# Side-chain swaps in a minibinder for a single-stranded DNA-binding protein

The target is the single-stranded DNA-binding protein of a Candidatus Competibacteraceae bacterium.

Target sequence: MTMQISAHGRLGKAPREIPTKTGTTMCSASIAVSVPLSRGDDTDTQWFDILAFGRTAEQLLRHQAGDMVNVFGSVQINRWQSNGETKQNWQIVVEALLSARTTRPGKRKASQRTTQPEFDDALNF

Starting binder: SLTMEYIIQIIRALLKGDEDRKGKWMAKFAMYVKNRRAREAGSFSEELLIEAVAAVEEVVEVLEGMSKDELEENAKELEANQ

Predicted starting complex, target first:
Amino acid sequence: MTMQISAHGRLGKAPREIPTKTGTTMCSASIAVSVPLSRGDDTDTQWFDILAFGRTAEQLLRHQAGDMVNVFGSVQINRWQSNGETKQNWQIVVEALLSARTTRPGKRKASQRTTQPEFDDALNF
Amino acid sequence: SLTMEYIIQIIRALLKGDEDRKGKWMAKFAMYVKNRRAREAGSFSEELLIEAVAAVEEVVEVLEGMSKDELEENAKELEANQ
Repeated sequence: MTMQISAHGRLGKAPREIPTKTGTTMCSASIAVSVPLSRGDDTDTQWFDILAFGRTAEQLLRHQAGDMVNVFGSVQINRWQSNGETKQNWQIVVEALLSARTTRPGKRKASQRTTQPEFDDALNF
Repeated sequence: SLTMEYIIQIIRALLKGDEDRKGKWMAKFAMYVKNRRAREAGSFSEELLIEAVAAVEEVVEVLEGMSKDELEENAKELEANQ
């Protein structure tokens, strides 16, 4: 991964905790970032799906829909074909998060899962 | 392949004892797995993400059971096949 991004935007839906076997906190969300267009004063909205891990995920879970955040992290772009149309989704794996809520002390969370899942699906690529 | 690259990077993090780097690469791998399974929608559903995370955790659990020498040998073999 070579592209790093700093993006300032508004959370779409409330952040969601993602269950893990190990009890490591993971959090998914989306952010809407306004970007200027090259003509006039027009703007567009670029959506990013974001995924956070560990302490950053704990920080993100304290937020609500509509909160303004700065997200720093690594970019992935998912592109696929649908009915002859190329579609894409911009995604950030969060490395750092800044907002009004990031100054509160973190809390440790209990493990969400203790069950071992089956080994095989990700390895069959 | 990208799967090989993600596994190589996780092995490198394990060899260095770098938990933050391990977590970052696990998150990247999980996002990739989710996307490959849900080709028509980049964030198709939360259930696909949950399943992808679980699958990546299983891979990492296997790698964590390996010795340093086994990890180095696997990384070398994967790099040779890229």

Every structure and binding change here is a computational prediction, not an experimental observation.

## Leu49→Phe + Val59→Ile + Val62→Trp

On the binder's third helix, Leu49 rests against the target's Ile18 and Leu51, while neither valine makes lasting contact. Could these swaps cost the binder some predicted grip?

Result: Yes, the modelled grip loosens sharply. No reliable pose emerges. All three side chains grow, so crowding is plausible, but the culprit is unclear.

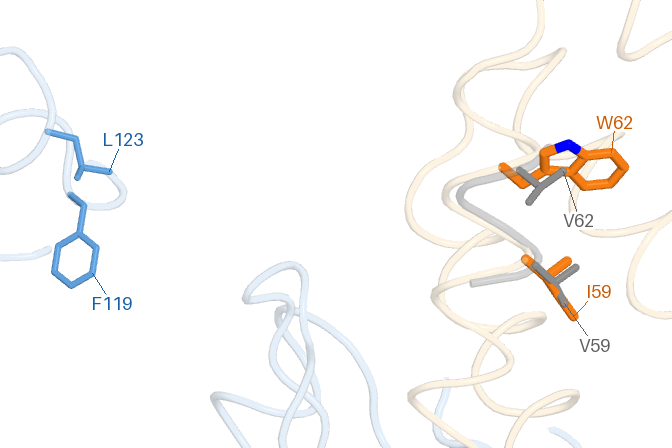
Val62→Trp and Val59→Ile with the target's Phe119 and Leu123, showing old side chains in gray, new ones in orange and target residues in blue. Each close-up shows one of several predicted models, with close polar atoms joined by dashes; some don't hold up in repeat predictions, and the text doesn't count them.

## Tyr6→Phe + Leu49→Gln + Glu61→Met

Back on the starting binder, Leu49 is swapped along with Tyr6 (first helix) and Glu61 (third), which graze the target's Gln76 and Lys21, respectively. Does this compromise predicted binding?

Result: No, predicted binding is about the same, and the swaps are dropped. The pose shifts, Phe6 has no steady partner and Gln49 only skims the target's Ile18 and Leu51. Met61 settles against the target's Thr22, perhaps compensating.

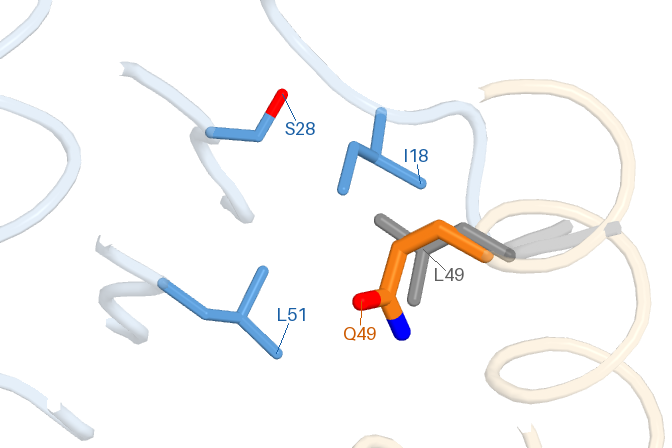
Leu49→Gln with the target's Ile18, Ser28 and Leu51.

## Gly42→Arg + Glu57→Val

The binder's loop residue Gly42 brushes the target's Asp49, Trp80 and Asn89. Glu57, on the third helix, lies along the target's Thr20 and Lys21, hydrogen-bonding to Thr22 and the Lys21 backbone. True or false: these swaps would boost predicted affinity?

Result: False; predicted affinity plunges, with no dependable pose. Valine's side chain cannot hydrogen-bond, and arginine may not fit the loop.

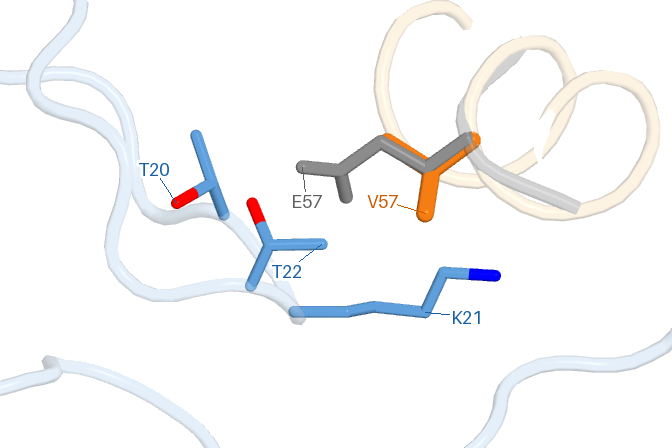
Glu57→Val, overlaid on the earlier pose, with the target's Thr20, Lys21 and Thr22.

## Ile50→Tyr + Glu58→His

On the binder's third helix, Ile50 leans on the target's Pro19, and Glu58 forms a salt bridge with its Lys21. Could these swaps loosen the modelled grip?

Result: Yes, severely, and the model cannot place the binder with confidence. Histidine gives up the negative charge facing the lysine, and tyrosine may be too bulky.

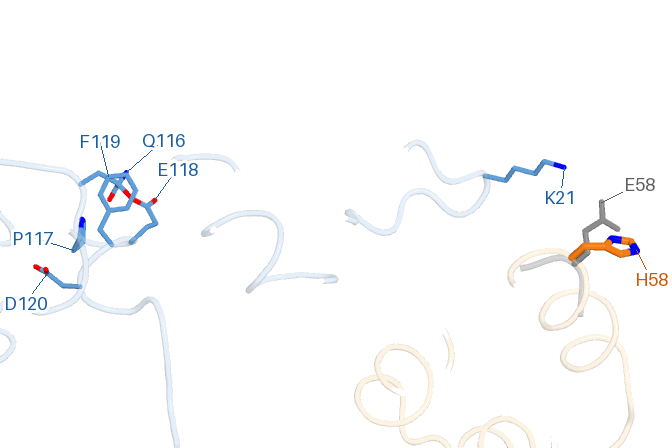
Glu58→His with the target's Lys21, Glu118 and Phe119.

## Tyr6→Met + Glu40→Met + Val53→His

The binder's Tyr6 and Glu40 (second helix) just reach the target's Gln76 and Trp80, respectively. Val53, on the third helix, sits against the target's Ile18 and Met26. Is predicted binding compromised?

Result: Yes, predicted binding suffers badly, and the pose is uncertain. A polar ring on that greasy patch is a likely cause, though histidine is never tested alone.

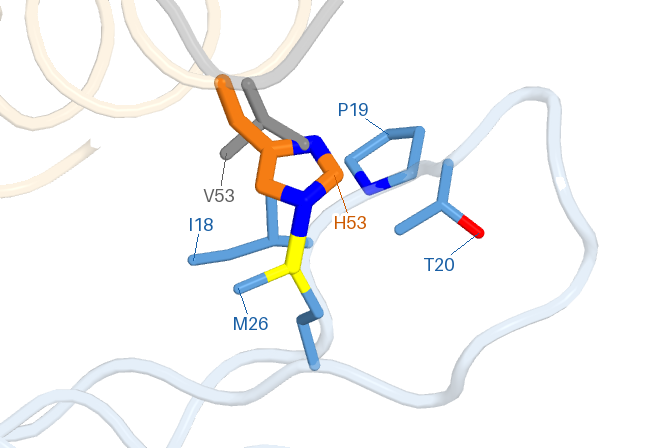
Val53→His with the target's Ile18, Pro19, Thr20 and Met26.

## Tyr32→Ser + Arg39→Phe + Glu57→Gln

On the binder's second helix, Tyr32 grazes the target's Gln76, and Arg39 its Asn78 and Trp80. Glu57 holds the target loop from Thr20 to Thr22. True or false: this trio would raise computed affinity?

Result: False; computed affinity falls steeply, without a trustworthy pose. Glutamine can still hydrogen-bond and the other contacts were faint, so the cause is unclear.

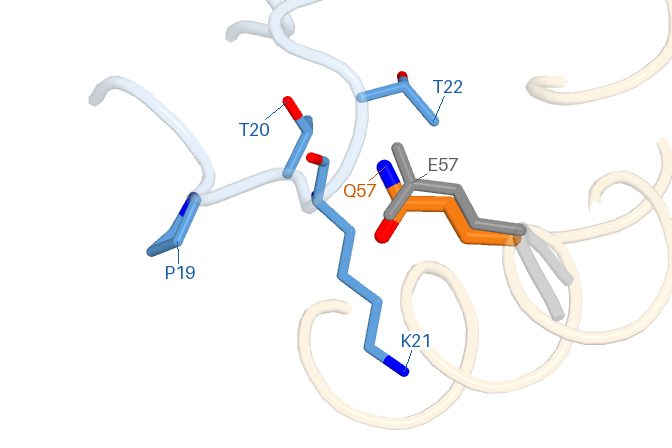
Glu57→Gln with the target's Thr20, Lys21 and Thr22.

## Glu46→Asp + Glu72→Lys

The binder's Glu46, on the third helix, pairs with the target's Arg16. Glu72, on the fourth, has no lasting contact. Could these swaps weaken the predicted hold?

Result: No, the predicted hold stays about level, and the starting binder remains the best design so far. Asp46 keeps the salt bridge and nestles against the arginine, suggesting that charge matters more than length here. Lys72 finds no partner.

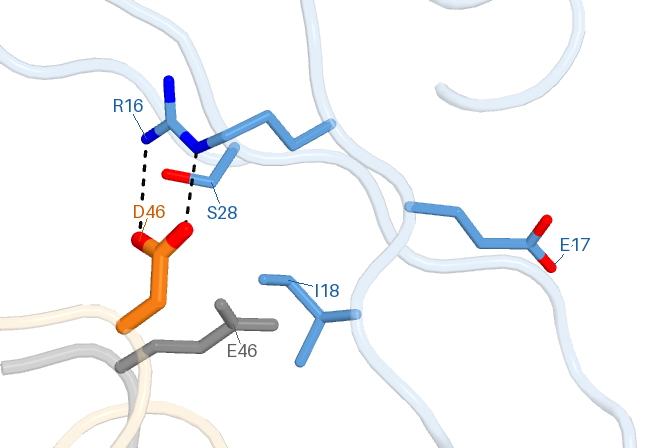
Glu46→Asp with the target's Arg16, Glu17 and Ile18.

## Lys34→Tyr + Ile50→Asp + Ala54→Ser

The binder's Ile50 rests on the target's Pro19. Lys34 (second helix) and Ala54 (third) only skim the target's Gln91 and Lys21, respectively. Does this candidate compromise predicted binding?

Result: It doesn't; predicted binding strengthens, making this the best design so far. Asp50 keeps the proline contact and adds a salt bridge to the target's Arg16, while Tyr34 and Ser54 touch nothing steadily.

As the pose shifts, the binder's Arg39 hydrogen-bonds to the target's Asn78, its Phe44 meets Trp80, and its Leu49 leaves Leu51. The added charge pair is an appealing explanation, but no swap is isolated.

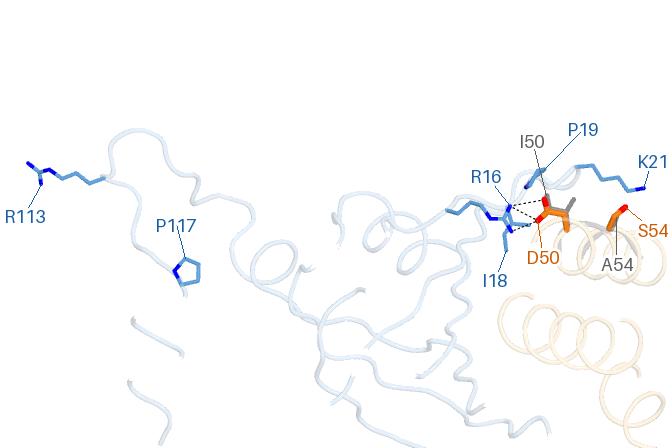
Ile50→Asp and Ala54→Ser with the target's Arg16, Ile18, Pro19 and Lys21.

## Ala38→Val + Glu57→Ser

In this new best design so far, Ala38 on the second helix has no steady contact. Glu57 lies along the target's Thr20 to Thr22, hydrogen-bonding to Lys21 and Thr22. True or false: these swaps would boost predicted affinity?

Result: True, predicted affinity climbs substantially, and both swaps carry forward. Val38 reaches the target's Trp80. Ser57 loses Thr22 but keeps the Thr20 and Lys21 contacts, including the bond to the Lys21 backbone.

The binder's Met26 gains the target's Thr24, and its Ala27 gains the target's Met26 and Phe53, although binder Lys24 and Asp50 lose Glu95 and Pro19, respectively. Valine may fill a gap, while serine, polar unlike valine and shorter than glutamine, may let the helices settle closer.

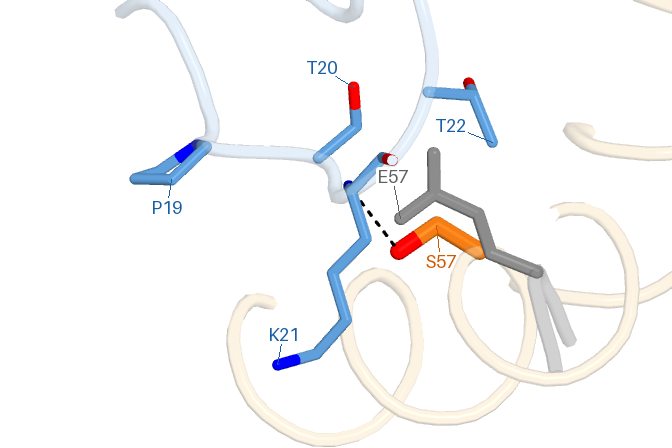
Glu57→Ser with the target's Thr20, Lys21 and Thr22.

## Ser54→Arg + Val60→Leu

On the binder's third helix, Ser54 brushes the target's Lys21 and Val60 presses on its Thr22. Could these swaps cost some modelled grip?

Result: Yes, the modelled grip is far weaker than in the best design so far, with no credible pose. Arginine might repel the lysine, and either larger residue could crowd the target's loop.

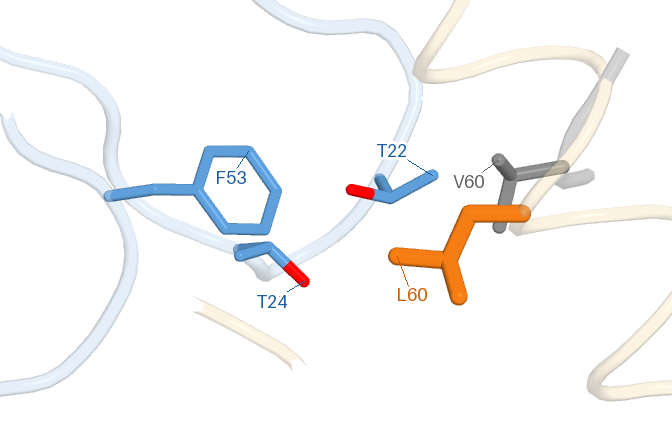
Val60→Leu with the target's Thr22, Thr24 and Phe53.

## Asn35→Tyr + Glu46→Asp + Val60→Leu

Asn35, on the binder's second helix, hydrogen-bonds to the target's Gln91 and makes a backbone hydrogen bond with Asn78. Glu46 now pairs with the target's Lys13 and Arg16, and Val60 touches its Thr22. Is predicted binding compromised?

Result: Yes, predicted binding is much poorer. The pose shifts and none of the new residues holds a steady contact. Asp46 was tolerated earlier, so suspicion falls more on the bulkier Tyr35 and Leu60.

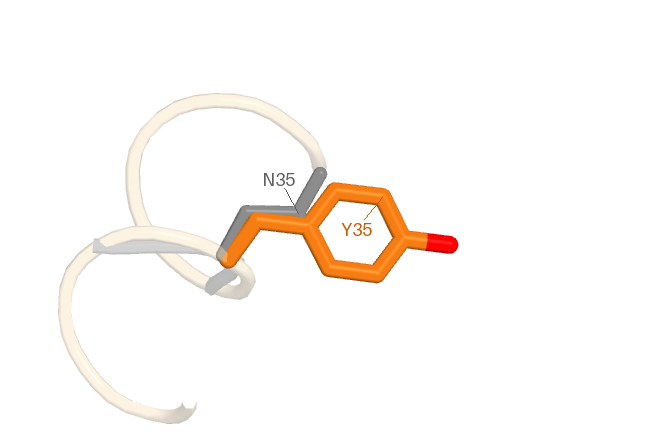
Asn35→Tyr, with the old binder overlaid on the new pose and no target residue near enough to draw.

## Met4→Leu + Ser43→Lys

Met4, on the binder's first helix, has no lasting target contact, and loop residue Ser43 grazes the target's Trp80. True or false: this pair would lift computed affinity?

Result: False; computed affinity drops heavily, and no convincing pose is found. Such faint contacts don't explain the loss.

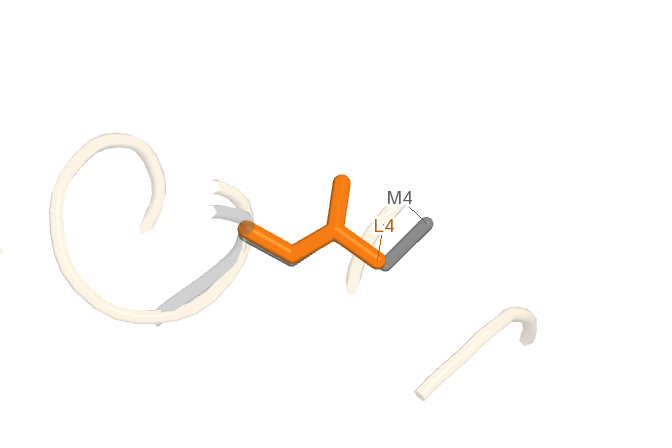
Met4→Leu, overlaid on the earlier pose, with no target residue near enough to draw.

## Ser43→Glu + Asp50→Tyr

The binder's Ser43 skims the target's Trp80, while Asp50 pairs with its Arg16 and touches Ile18. Could these swaps loosen the predicted grip?

Result: Yes, the predicted grip loosens. Glu43 still skims the tryptophan and Tyr50 keeps the isoleucine contact, but the salt bridge is gone. That loss is the likeliest cause, consistent with the earlier gain that included Asp50.

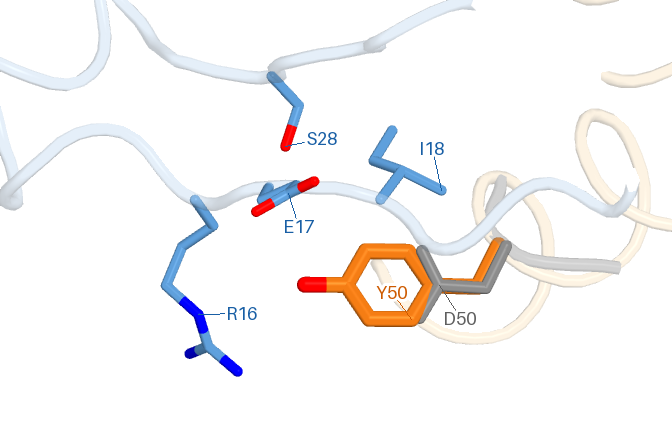
Asp50→Tyr with the target's Arg16, Glu17 and Ile18.

## Asn35→Leu + Ser54→Glu

The binder's Asn35 bonds with the target's Asn78 and Gln91, and Ser54 lies at the edge of its Lys21. Does this pair compromise modelled binding?

Result: Yes, modelled binding is far weaker, with no reliable pose. Leucine resembles asparagine in size but lacks its hydrogen-bonding amide. Position 54 has now fared poorly with either charge, so it may simply need something small.

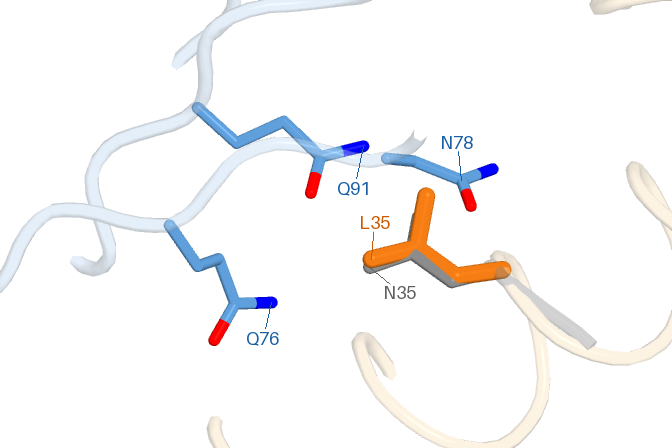
Asn35→Leu, overlaid on the earlier pose, with the target's Gln76, Asn78 and Gln91.

## Asn35→Gln + Gly42→Ser

The binder's Asn35 engages the target's Asn78 and Gln91, and Gly42 now makes backbone hydrogen bonds with its Trp80 and Ser82. True or false: these swaps would boost predicted affinity?

Result: False; predicted affinity falls a long way, leaving the pose in doubt. Glutamine's amide may overshoot its partner, or the loop may need a backbone shape that glycine adopts most easily.

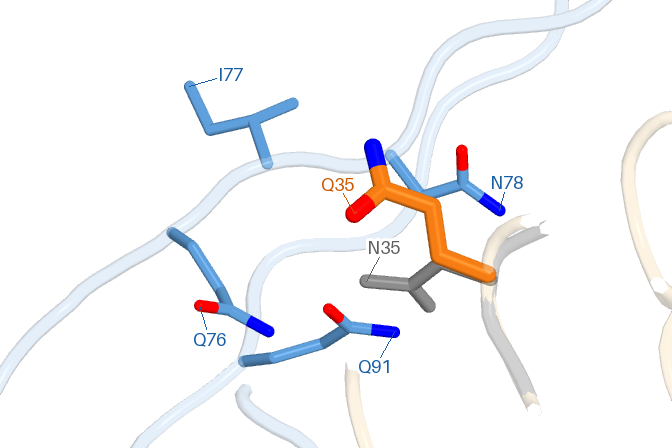
Asn35→Gln, overlaid on the earlier pose, with the target's Gln76, Asn78 and Gln91.

## Gly42→Ser + Ser43→Trp

In the binder's loop, Gly42 bonds to the target's Trp80 and Ser82, and Ser43 brushes Trp80. Could these swaps weaken the computed hold?

Result: Yes, the computed hold weakens greatly. Ser42 only grazes the target's Ser82, and Trp43 finds no steady partner. The binder's Phe44 also loses Trp80, its Ala27 loses Phe53, and its Asn35 loses the backbone bond with Asn78, although its Lys24 regains Glu95. A reshaped loop may be pulling its neighbors out of place.

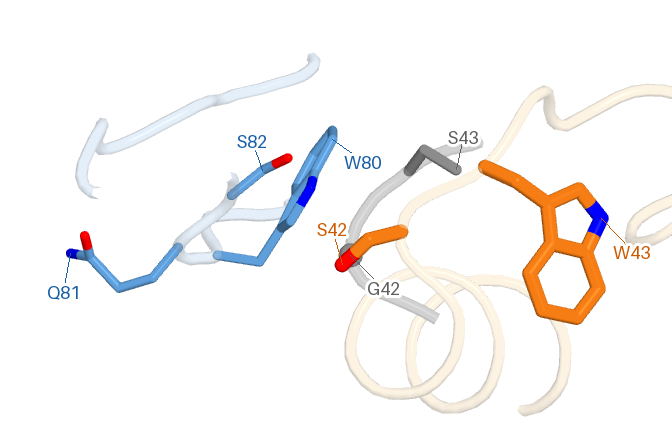
Gly42→Ser and Ser43→Trp with the target's Trp80, Gln81 and Ser82.

## Leu49→Tyr + Glu61→Val + Glu64→Arg

Along the binder's third helix, Leu49 touches the target's Ile18, Glu61 skims its Lys21 and Thr22, and Glu64 rests on Thr22. Is predicted binding compromised?

Result: Yes, predicted binding deteriorates sharply. The binder adopts a different pose, with no steady contact from the new residues. Both candidates with a ring at 49 have fared badly while glutamine was tolerated, hinting at limited room.

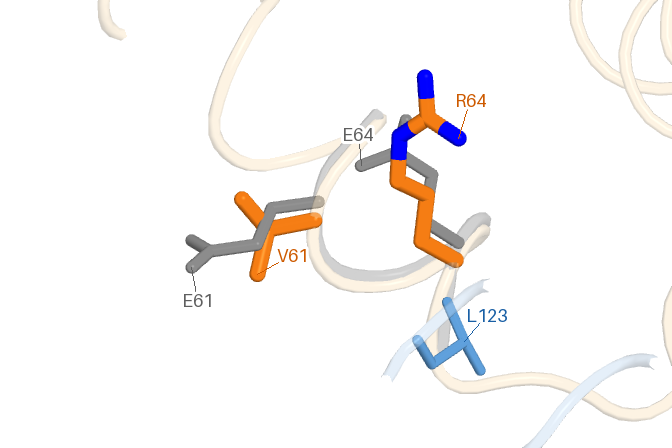
Glu61→Val and Glu64→Arg with the target's Leu123, the old binder overlaid on the new pose.

## Lys16→Ala + Glu64→Met

The binder's Lys16, on the first helix, has no lasting target contact, and Glu64 lies against the target's Thr22. True or false: these swaps would raise predicted affinity?

Result: True, predicted affinity goes up, and both swaps are kept. Met64 stays on the threonine and the binder's Met26 joins it, while Ser57 loses its bond to the target's Lys21 backbone. Ala16 makes no steady contact. Uncharged methionine may suit the threonine's methyl group better than glutamate or arginine, though Ala16 could contribute indirectly.

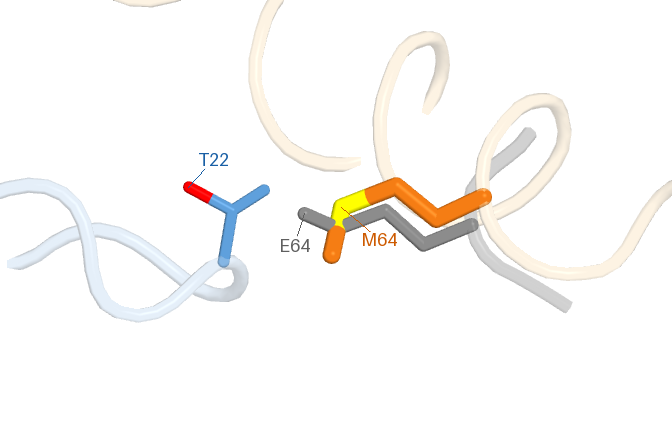
Glu64→Met with the target's Thr22.

## What this target wants from a binder

The last candidate is the best overall, with a confidently modelled interface and far stronger predicted binding than the start. It carries Lys16→Ala + Lys34→Tyr + Ala38→Val + Ile50→Asp + Ala54→Ser + Glu57→Ser + Glu64→Met.

Final binder: SLTMEYIIQIIRALLAGDEDRKGKWMAKFAMYVYNRRVREAGSFSEELLDEAVSAVSEVVEVLMGMSKDELEENAKELEANQ

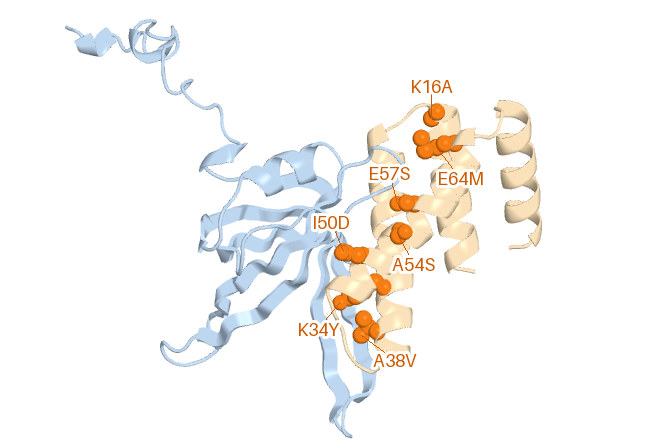
The final complex, with the target in pale blue, the binder in pale orange and side chains that differ from the start as orange spheres.

Since swaps always come in groups, the lessons about individual positions are inferences.

Against the target's strands, the predictions favor hydrophobic packing with well-placed polar groups. The binder's Ala27 and Met31, never varied, cover the target's Leu51, and its Lys28 bonds to Ser74. Binder Asn35 suits the target's Asn78 and Gln91, while Val38, Arg39 and Phe44 gather around Trp80, with Gly42 bonding to Ser82.

Against the target's loops, they favor acids at binder positions 46, 50 and 58, facing the target's Lys13, Arg16 and Lys21. Modest hydrophobic residues at 49 and 53 suit the target's Ile18, and small residues fit at 54 and 57. The binder's Met26, Val60 and Met64 supply nonpolar packing around the target's Thr22.

The predictions argue against replacing the binder's Asn35, Gly42 or Ser43, removing the acids at 50 or 58, putting rings at 49, 50 or 53, and enlarging the side chains at 54 or 60.